Client: One residue in this site has no side chain at all: a glycine just past a helix in the bacterial DNA polymerase III chi subunit.

Here is that target: MTRVDFYFNADDKAEVARKLAAKAYQAGQCALLYTADERLAGELDEGLWTAQPLAFIPHVRCGHPQAAATPILIGASDEGLKTHDLLINLADERPPQFSRFERLIEIVSRDPADRERARERYRFYQERGYPLHNVDLDKKNSR

And here is the starting antibody Fv: VH: QVQLVQSGAEVKKPGASVKVSCKAFGYTFTDSAIHWVRQAPGQGLEWVGWIRPLLNRTNYAQKFQGRVTMTRDTSISTAYMELSRLRSDDTAVYYCARVSRSYISADIWGQGTMVTVSS VL: DIQMTQSPSSVSASVGDRVTIACRASESILSQLNWYQQRPGKAPQLLIYAADFLESGVPSRFSGSGSGTDFTLTINSLQPEDFATYYCQQGDNVPWTFGGGTKLEIK

A model of the two together, with the target as the first chain:
């Protein structure tokens, strides 16, 4: 059963997602960075090309000819993903493929509208008995 | 029953090589990474590296670069770790471990393989 | 590399006691901390993953807490089978790094 983590208080969802994808890659996992927003998909793609410490992180947009050979996909389709280890949701909707994955990470910004839509997804997973874990990104910046 | 079964104990001379096997049972071998961890007598745990069997990708700790090779045979669900140019301080129990697909934790461990390097 | 500092290095306790073991990371690992139990002559076994999730089959007397850099394993009402060595491990970045271990001995 898919385990669902909610990462709250994100200042920059794309940066959080890129860091999580890089860690998944370094741990030998495959991931889908889920978004249907073409602008955001482009931003994620560019960010992974410029990620430090210069380790090349193989990634492609969904539908790319290299998708079947690539551990990190960006977009709305899991076609070609080798293993369904990690799904990172950057959309404000529940990804339809989420239950195919071992772990789903929901990223929630500080924006009130985003929080409200995230609460709707949280209730969905909770009501259906998915394991839930909350990660407060402010604790990384503890005072 | 999910388990990892390792090859038996080995005694080697300095400069030799050793190849430890790790056979997977009860799960789809290609779904998870295999990590190798060693423990010198009376000491703690030290990560050696991992192999992702499906993609045949590896990552080695810097300390072992150039001396370790991790391979697999997917037809028999078996991972291998080969350590070359052995030294007396390579004497340890070598474990293989399956990494959980969800949280990057070692949820299943092999029984360990004692490798003794004596001069 | 992320260094993991574990304390104490050993502790003596009696059956029925409550024991806490601390683990500190040299930089934030958020909740990516695992705890293992190793009985003498045996392979390590996963107890707790992601700071506070109990692995299947682990007794509820075990609990984990913490985030960021400071983590705790708590064992309530020790049982004879709990006398072992305990290791923390960060799963945030490779290389994986382990704490030095805490040997829990019967008093």
């Amino acid at each position: 059963m898919t385990r669902v983590d909610f990462y709250f208080n994100a200042d920059d969802k794309a940066e959080v997602a890129r860091k999580l994808a890089a860690k998944a890659y370094q741990a030998g996992q495959c991931a889908l960075l889920y978004t249907a927003d073409e602008r955001l998909a482009g931003e994620l793609d560019e960010g992974l090309w410029t990620a430090q410490p210069l380790a090349f992180i193989p990634h492609v947009r969904c539908g790319h000819p290299q998708a079947a050979a690539t551990p990190i996909l960006i977009g709305a389709s899991d076609e070609g993903l080798k293993t369904h280890d990690l799904l990172i949701n950057l959309a404000d909707e529940r990804p339809p493929q989420f239950s195919r994955f071992e772990r789903l990470i929901e990223i929630v910004s500080r924006d009130p509208a985003d929080r409200e839509r995230a609460r709707e997804r949280y209730r969905f997973y909770q009501e259906r008995g998915y394991p839930l874990h909350n990660v407060d990104l402010d604790k990384k910046n503890s005072r | 029953q999910v388990q990892l079964v390792q090859s038996g104990a080995e005694v080697k001379k300095p400069g030799a090589s050793v190849k430890v096997s790790c056979k997977a049972f009860g799960y789809t071998f290609t779904d998870s990474a295999i990590h190798w961890v060693r423990q010198a007598p009376g000491q703690g745990l030290e990560w050696v590296g991992w192999i992702r069997p499906l993609l045949n990708r590896t990552n080695y700790a810097q300390k072992f670069q150039g001396r370790v090779t991790m391979t697999r045979d997917t037809s028999i669900s078996t991972a291998y770790m080969e350590l070359s140019r052995l030294r007396s301080d390579d004497t340890a129990v070598y474990y293989c471990a399956r990494v959980s697909r969800s949280y990057i934790s070692a949820d299943i461990w092999g029984q360990g393989t004692m490798v003794t390097v004596s001069s | 590399d992320i260094q993991m500092t574990q304390s104490p290095s050993s502790v003596s306790a009696s059956v029925g006691d409550r024991v806490t073991i601390a683990c500190r990371a040299s930089e934030s690992i958020l909740s990516q901390l695992n705890w293992y139990q190793q009985r003498p002559g045996k392979a390590p076994q996963l107890l707790i993953y992601a700071a506070d999730f109990l692995e299947s089959g682990v007794p509820s007397r075990f609990s984990g807490s913490g985030s960021g850099t400071d983590f705790t394993l708590t064992i309530n009402s020790l049982q004879p089978e709990d006398f072992a060595t305990y290791y923390c491990q960060q799963g945030d970045n490779v290389p994986w790094t382990f704490g030095g271990g805490t040997k829990l001995e019967i008093k």

Consultant: That glycine is target G28. VH W50 lies against it and target Q26 and A27, while VH R52 hydrogen-bonds to its backbone. Numbering is sequential along each chain, with no antibody scheme, and residues without VH or VL are the target's. All structures and binding effects here are computed, not measured.

Client: Consider VH L54Y + VH S102N + VL S31R. Does it raise, lower or preserve binding?

Consultant: It is predicted to lower it. In the starting design, VH L54 rests on target K82, VH S102 meets E102, and VL S31 grazes H133. The mutant cannot be placed reliably, so contacts don't explain the loss. The start remains our baseline.

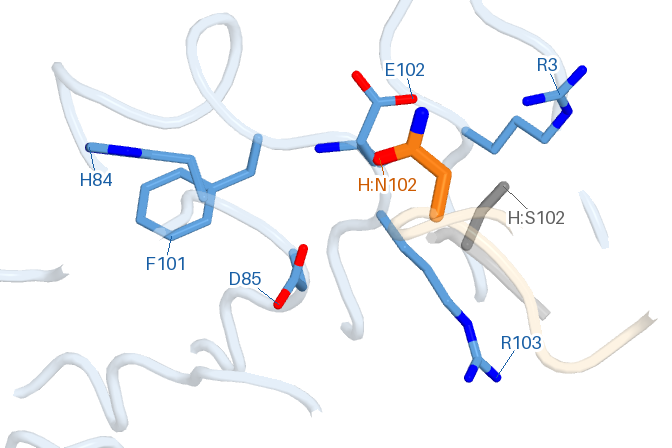
VH S102N is laid onto the earlier design's pose near target E102 and R103, with the old side chain gray, the new one orange and target residues blue. Each close-up shows one of several predicted models, with close polar atoms joined by dashes; some don't hold up in repeat predictions, and the text doesn't count them.

Client: What is the expected outcome of VH R57I + VL D52S + VL F53Y relative to the baseline?

Consultant: Binding is likely impaired, so the baseline stays. There, VH R57 lies against target Y25 and hydrogen-bonds to its backbone, while VL F53 contacts H133 and VL D52 just brushes it. The mutant's pose is uncertain, and none of the replacements can be blamed individually.

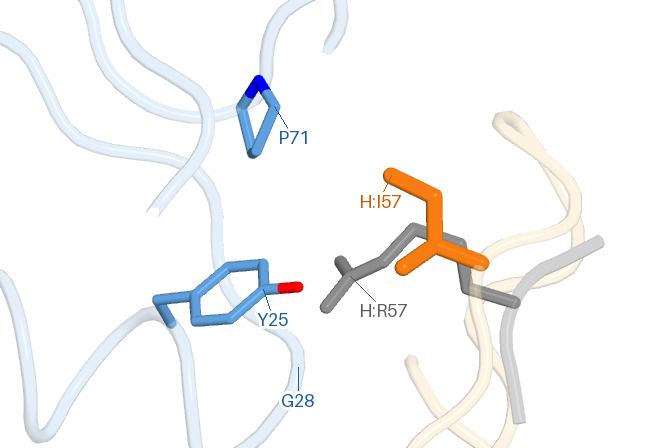
VH R57I is shown with target Y25, G28 and P71.

Client: Briefly: VL V94L and binding?

Consultant: The prediction is that it impairs it, so valine stays. VL V94 sits against target Q26. Leucine is longer and branches farther from the backbone, so it may fit poorly there, but without a dependable pose that is a guess.

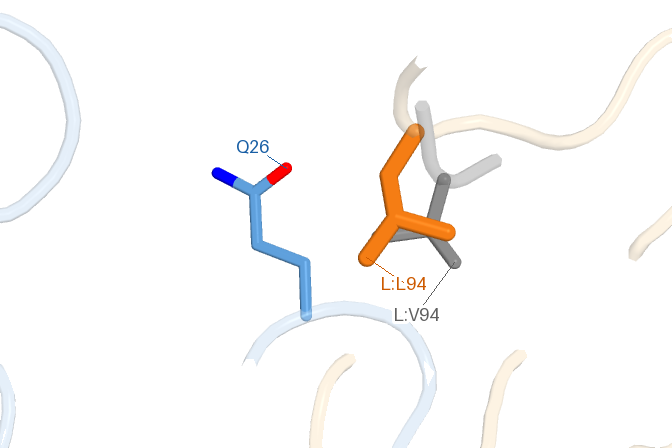
VL V94L is shown with target Q26.

Client: How would VH R57L change the interaction?

Consultant: It would strengthen it greatly, as modelled, and this mutant becomes the baseline. Arginine's contacts with target Y25 give way to leucine lying against P71, and VH A33 now meets G28. Proline's nonpolar ring plausibly suits leucine. Isoleucine is nonpolar too, but either its shape or its companion replacements could account for that earlier result.

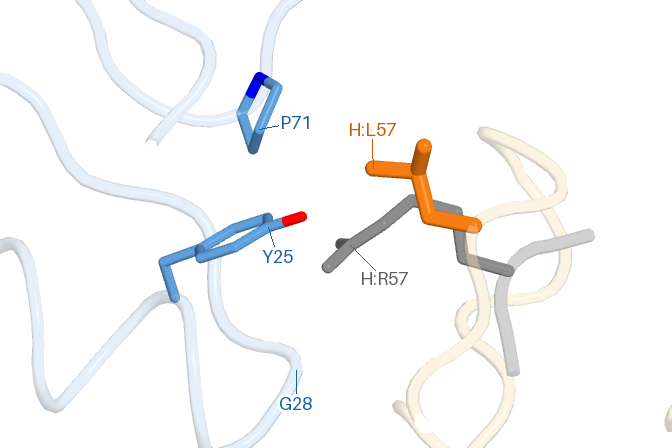
VH R57L is shown with target Y25, G28 and P71.

Client: True or false: the VH A106F + VL S31T mutant binds less tightly than the baseline.

Consultant: False; it is predicted to bind far more tightly, and both replacements carry forward. VL T31 settles against target H133, which serine only grazes, perhaps through its extra methyl group. Neither residue at VH 106 keeps a steady target contact, so any effect there is probably indirect.

Nearby, VH S102 and VH Y103 gain backbone hydrogen bonds to target R103 and Q29 respectively. VH R101 loses its own to Q29 but leans on D85, and VL D92 loses its packing with K23. The credit cannot be divided between the replacements.

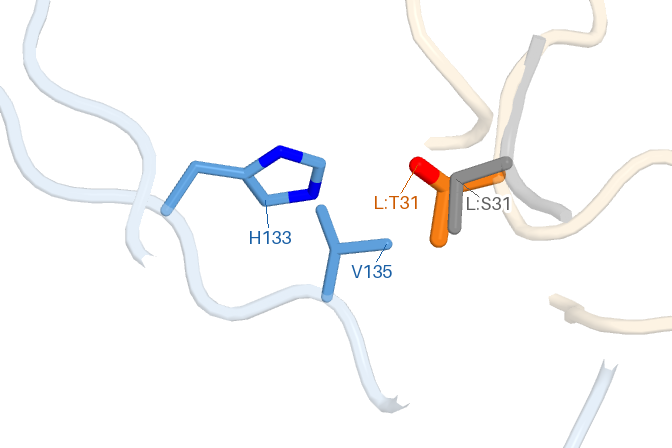
VL S31T is shown with target H133 and V135.

Client: Will VL A50F + VL D92E let the binder engage the target more strongly?

Consultant: No, far less strongly by prediction, so neither is kept. VL A50 hardly reaches target H133, whereas phenylalanine spreads over D5, H133 and V135. VL E92 retains the salt bridges to K23 and K140 but trades a backbone hydrogen bond to K23 for packing. VL Q32 also loses its hydrogen bond to Y7. Crowding beside the charged D5 may be costly, though either replacement could be responsible.

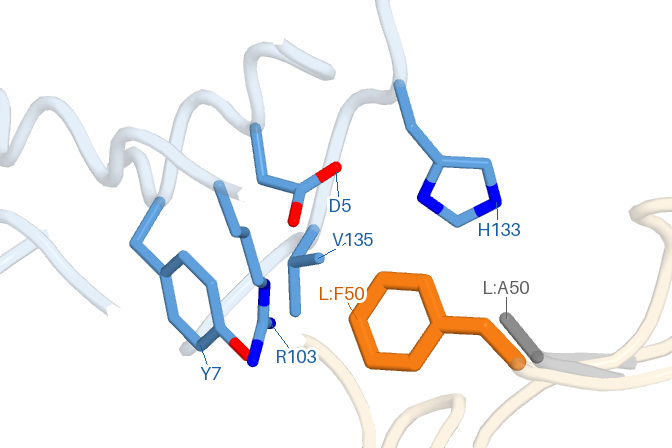
VL A50F is shown with target D5, Y7, H133 and V135.

Client: Consider VL L30F. Does it raise, lower or preserve binding?

Consultant: It lowers computed binding, so leucine stays. VL L30 touches target V135, L137, K139 and K140; phenylalanine adds D136 but leaves the lysines. VL F53 gains P131, yet VL T31 comes off H133 and VH S102 loses its backbone bond to R103. The rigid ring may shift the wider interface.

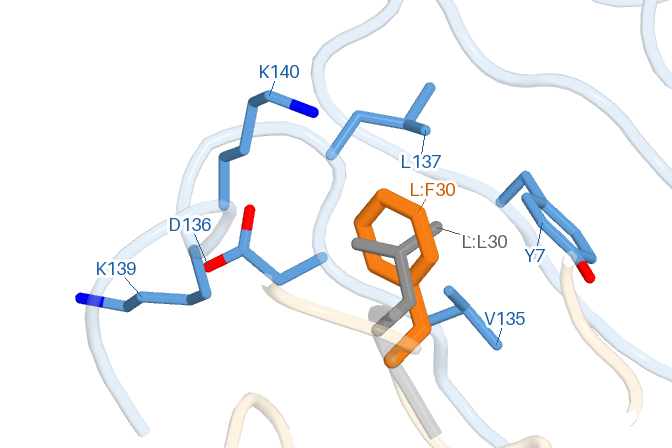
VL L30F is shown with target V135, D136, L137, K139 and K140.

Client: Give me the expected outcome of VH R52N + VH S100L + VL W96Y against the baseline.

Consultant: Binding is likely much impaired, and the baseline holds. VH N52 keeps the hydrogen bond to target G28's backbone but lacks arginine's bond to T83 and salt bridge with D85. VH L100 loses serine's backbone bond to Q29, and VL Y96 covers A27 but no longer Q26.

VH A33 and VH H35 also disengage from G28 and A27, although VH N59, VH R101 and VL F53 gain contacts. Losing arginine's reach and charge is a plausible cause, but this mutant doesn't isolate it.

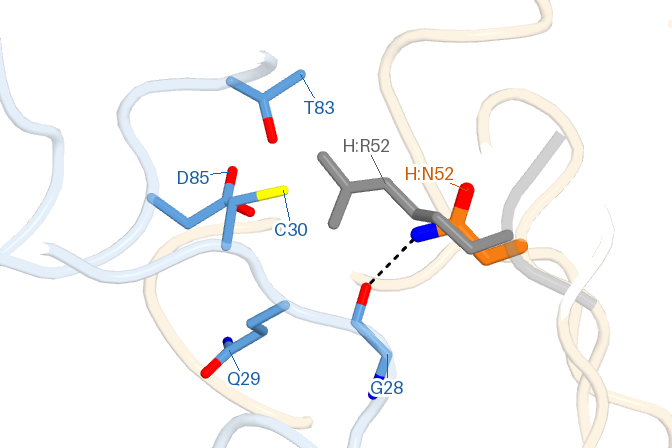
VH R52N is shown with target G28, T83 and D85.

Client: Briefly: VH V99L and binding?

Consultant: It improves predicted binding and joins the baseline. Valine only skims target A27 and Q29, while leucine lies along A27, G28 and Q29. Its added length probably fills space beside the glycine, outweighing the lost packing between VH R101 and D85.

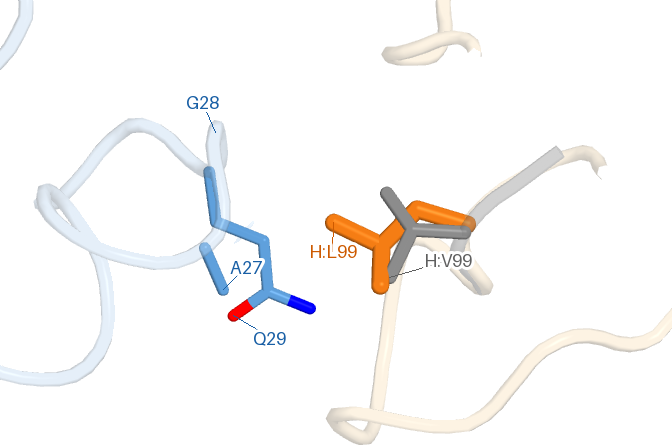
VH V99L is shown with target A27, G28 and Q29.

Client: How would VH R101S change the interaction?

Consultant: It isn't expected to change it much, so the baseline stands. Arginine's salt bridges with target D85 and E102 disappear, but serine stays against E102 and hydrogen-bonds to it, and VH L54 picks up K82. A neutral polar group seems sufficient here, perhaps because stripping water from charges offsets much of a salt bridge's benefit.

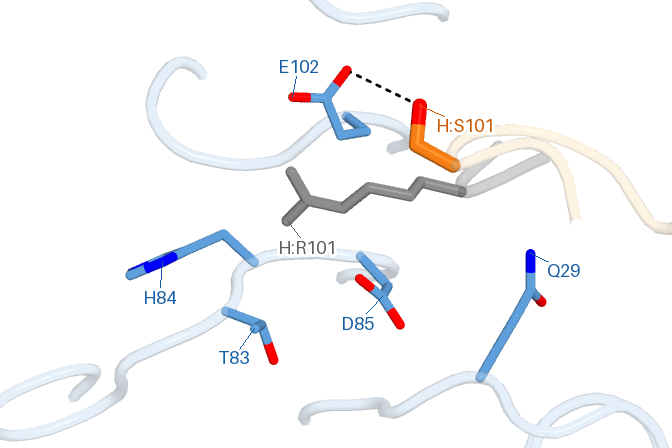
VH R101S is shown with target D85 and E102.

Client: True or false: the VH S102M mutant binds less tightly than the baseline.

Consultant: False; modelled binding is roughly equal, and serine stays. Methionine preserves the backbone hydrogen bond to target R103 and stretches across R3, E102 and R103, while VH R101 regains packing with D85. Such charged surroundings may offer little reward for a nonpolar side chain.

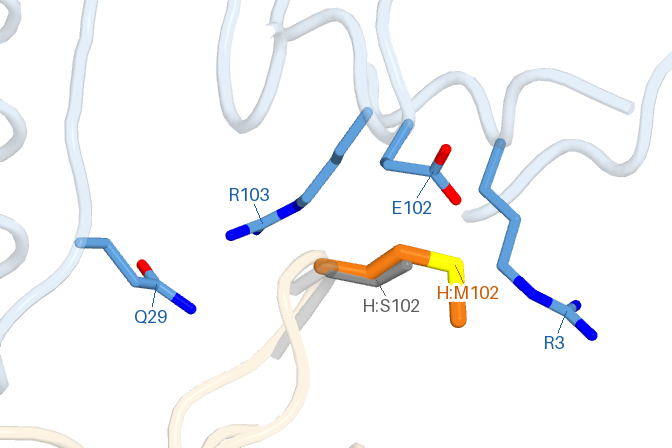
VH S102M is shown with target R3, E102 and R103.

Client: Will VH L55F let the binder engage the target more strongly?

Consultant: No, about as strongly by prediction, so it isn't adopted. Leucine already covers target A69 and P71. Phenylalanine adds C30 and T70, and VH R101 gains a hydrogen bond to T83. The contacts don't explain why these additions bring no clear benefit.

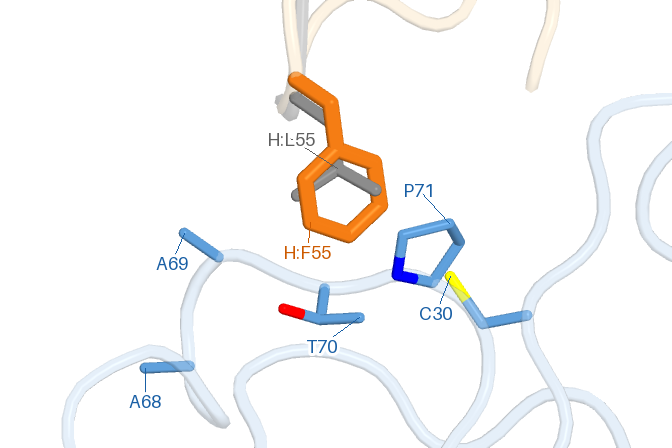
VH L55F is shown with target C30, A69, T70 and P71.

Client: Consider VL F53N. Does it raise, lower or preserve binding?

Consultant: It roughly preserves computed binding, leaving the baseline unchanged. Asparagine rests on target H133 as phenylalanine does, and adds hydrogen bonds to it and R3. However, VH Y103 lets go of D5, and VL T31 of H133, so gains and losses may cancel.

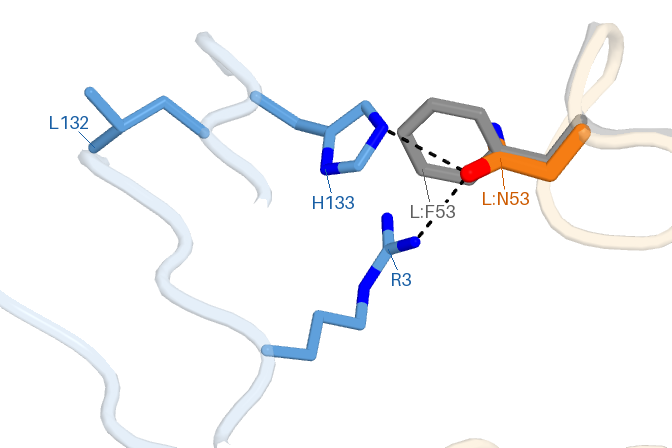
VL F53N is shown with target R3 and H133.

Client: What is the expected outcome of VH R101Q + VH I104V + VL W96V relative to the baseline?

Consultant: Binding is likely improved, and all three carry forward. VH Q101 gives up the salt bridges but lies against target D85 and E102, hydrogen-bonding to D85. VH V104 keeps isoleucine's contact with A27, while VL V96 loses tryptophan's hold on Q26 and A27.

Elsewhere, VH N59 hydrogen-bonds to Q26's backbone, VL D52 bonds to H133, and VH S102 rests on R103. VH H35 loses packing with A27, as does VH L99 with A27 and Q29. Smaller side chains may let the loops resettle, but no single replacement earns the credit.

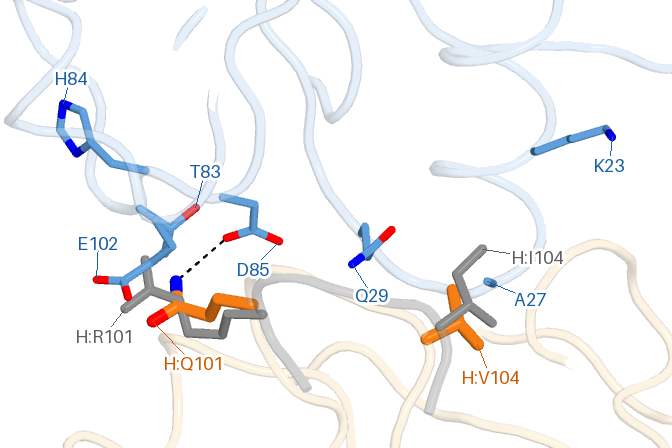
VH R101Q + VH I104V are shown with target A27, Q29, D85 and E102.

Client: Which design comes out best overall?

Consultant: That last mutant, which is predicted to bind far better than the start and has a confidently modelled interface. It carries VH R57L + VH V99L + VH R101Q + VH I104V + VH A106F + VL S31T + VL W96V.

Its sequence is: VH: QVQLVQSGAEVKKPGASVKVSCKAFGYTFTDSAIHWVRQAPGQGLEWVGWIRPLLNLTNYAQKFQGRVTMTRDTSISTAYMELSRLRSDDTAVYYCARLSQSYVSFDIWGQGTMVTVSS VL: DIQMTQSPSSVSASVGDRVTIACRASESILTQLNWYQQRPGKAPQLLIYAADFLESGVPSRFSGSGSGTDFTLTINSLQPEDFATYYCQQGDNVPVTFGGGTKLEIK

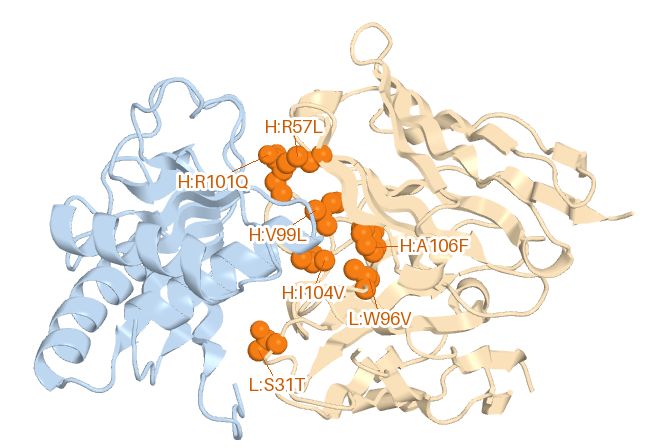
The whole final complex is shown with the target pale blue, the binder pale orange and side chains that differ from the start as orange spheres.

Client: So what does this target want from a binder?

Consultant: The predictions favor enclosing target Q26 to G28 with aromatic VH W50 and aliphatic VH L99, VH V104 and VL V94, while VH H35, VH W50, VH R52 and VH N59 hydrogen-bond to that backbone. VH R52 also reaches T83 and D85, and VH Y103 spans R3, D5 and R103.

The clearest individual preferences are leucine at VH 57, against target P71, and at VH 99, beside G28. A neutral polar residue serves at VH 101. VH F106 and VL T31 are supported only as a pair, and VH Q101, VH V104 and VL V96 give their gain only as a tested set.

The predictions argue against enlarging VL V94 to leucine or VL L30 to phenylalanine and, less certainly, against bulk at VL 50 or shortening VH R52. Extra contact alone, as at VH 55 and VH 102, brings no expected gain.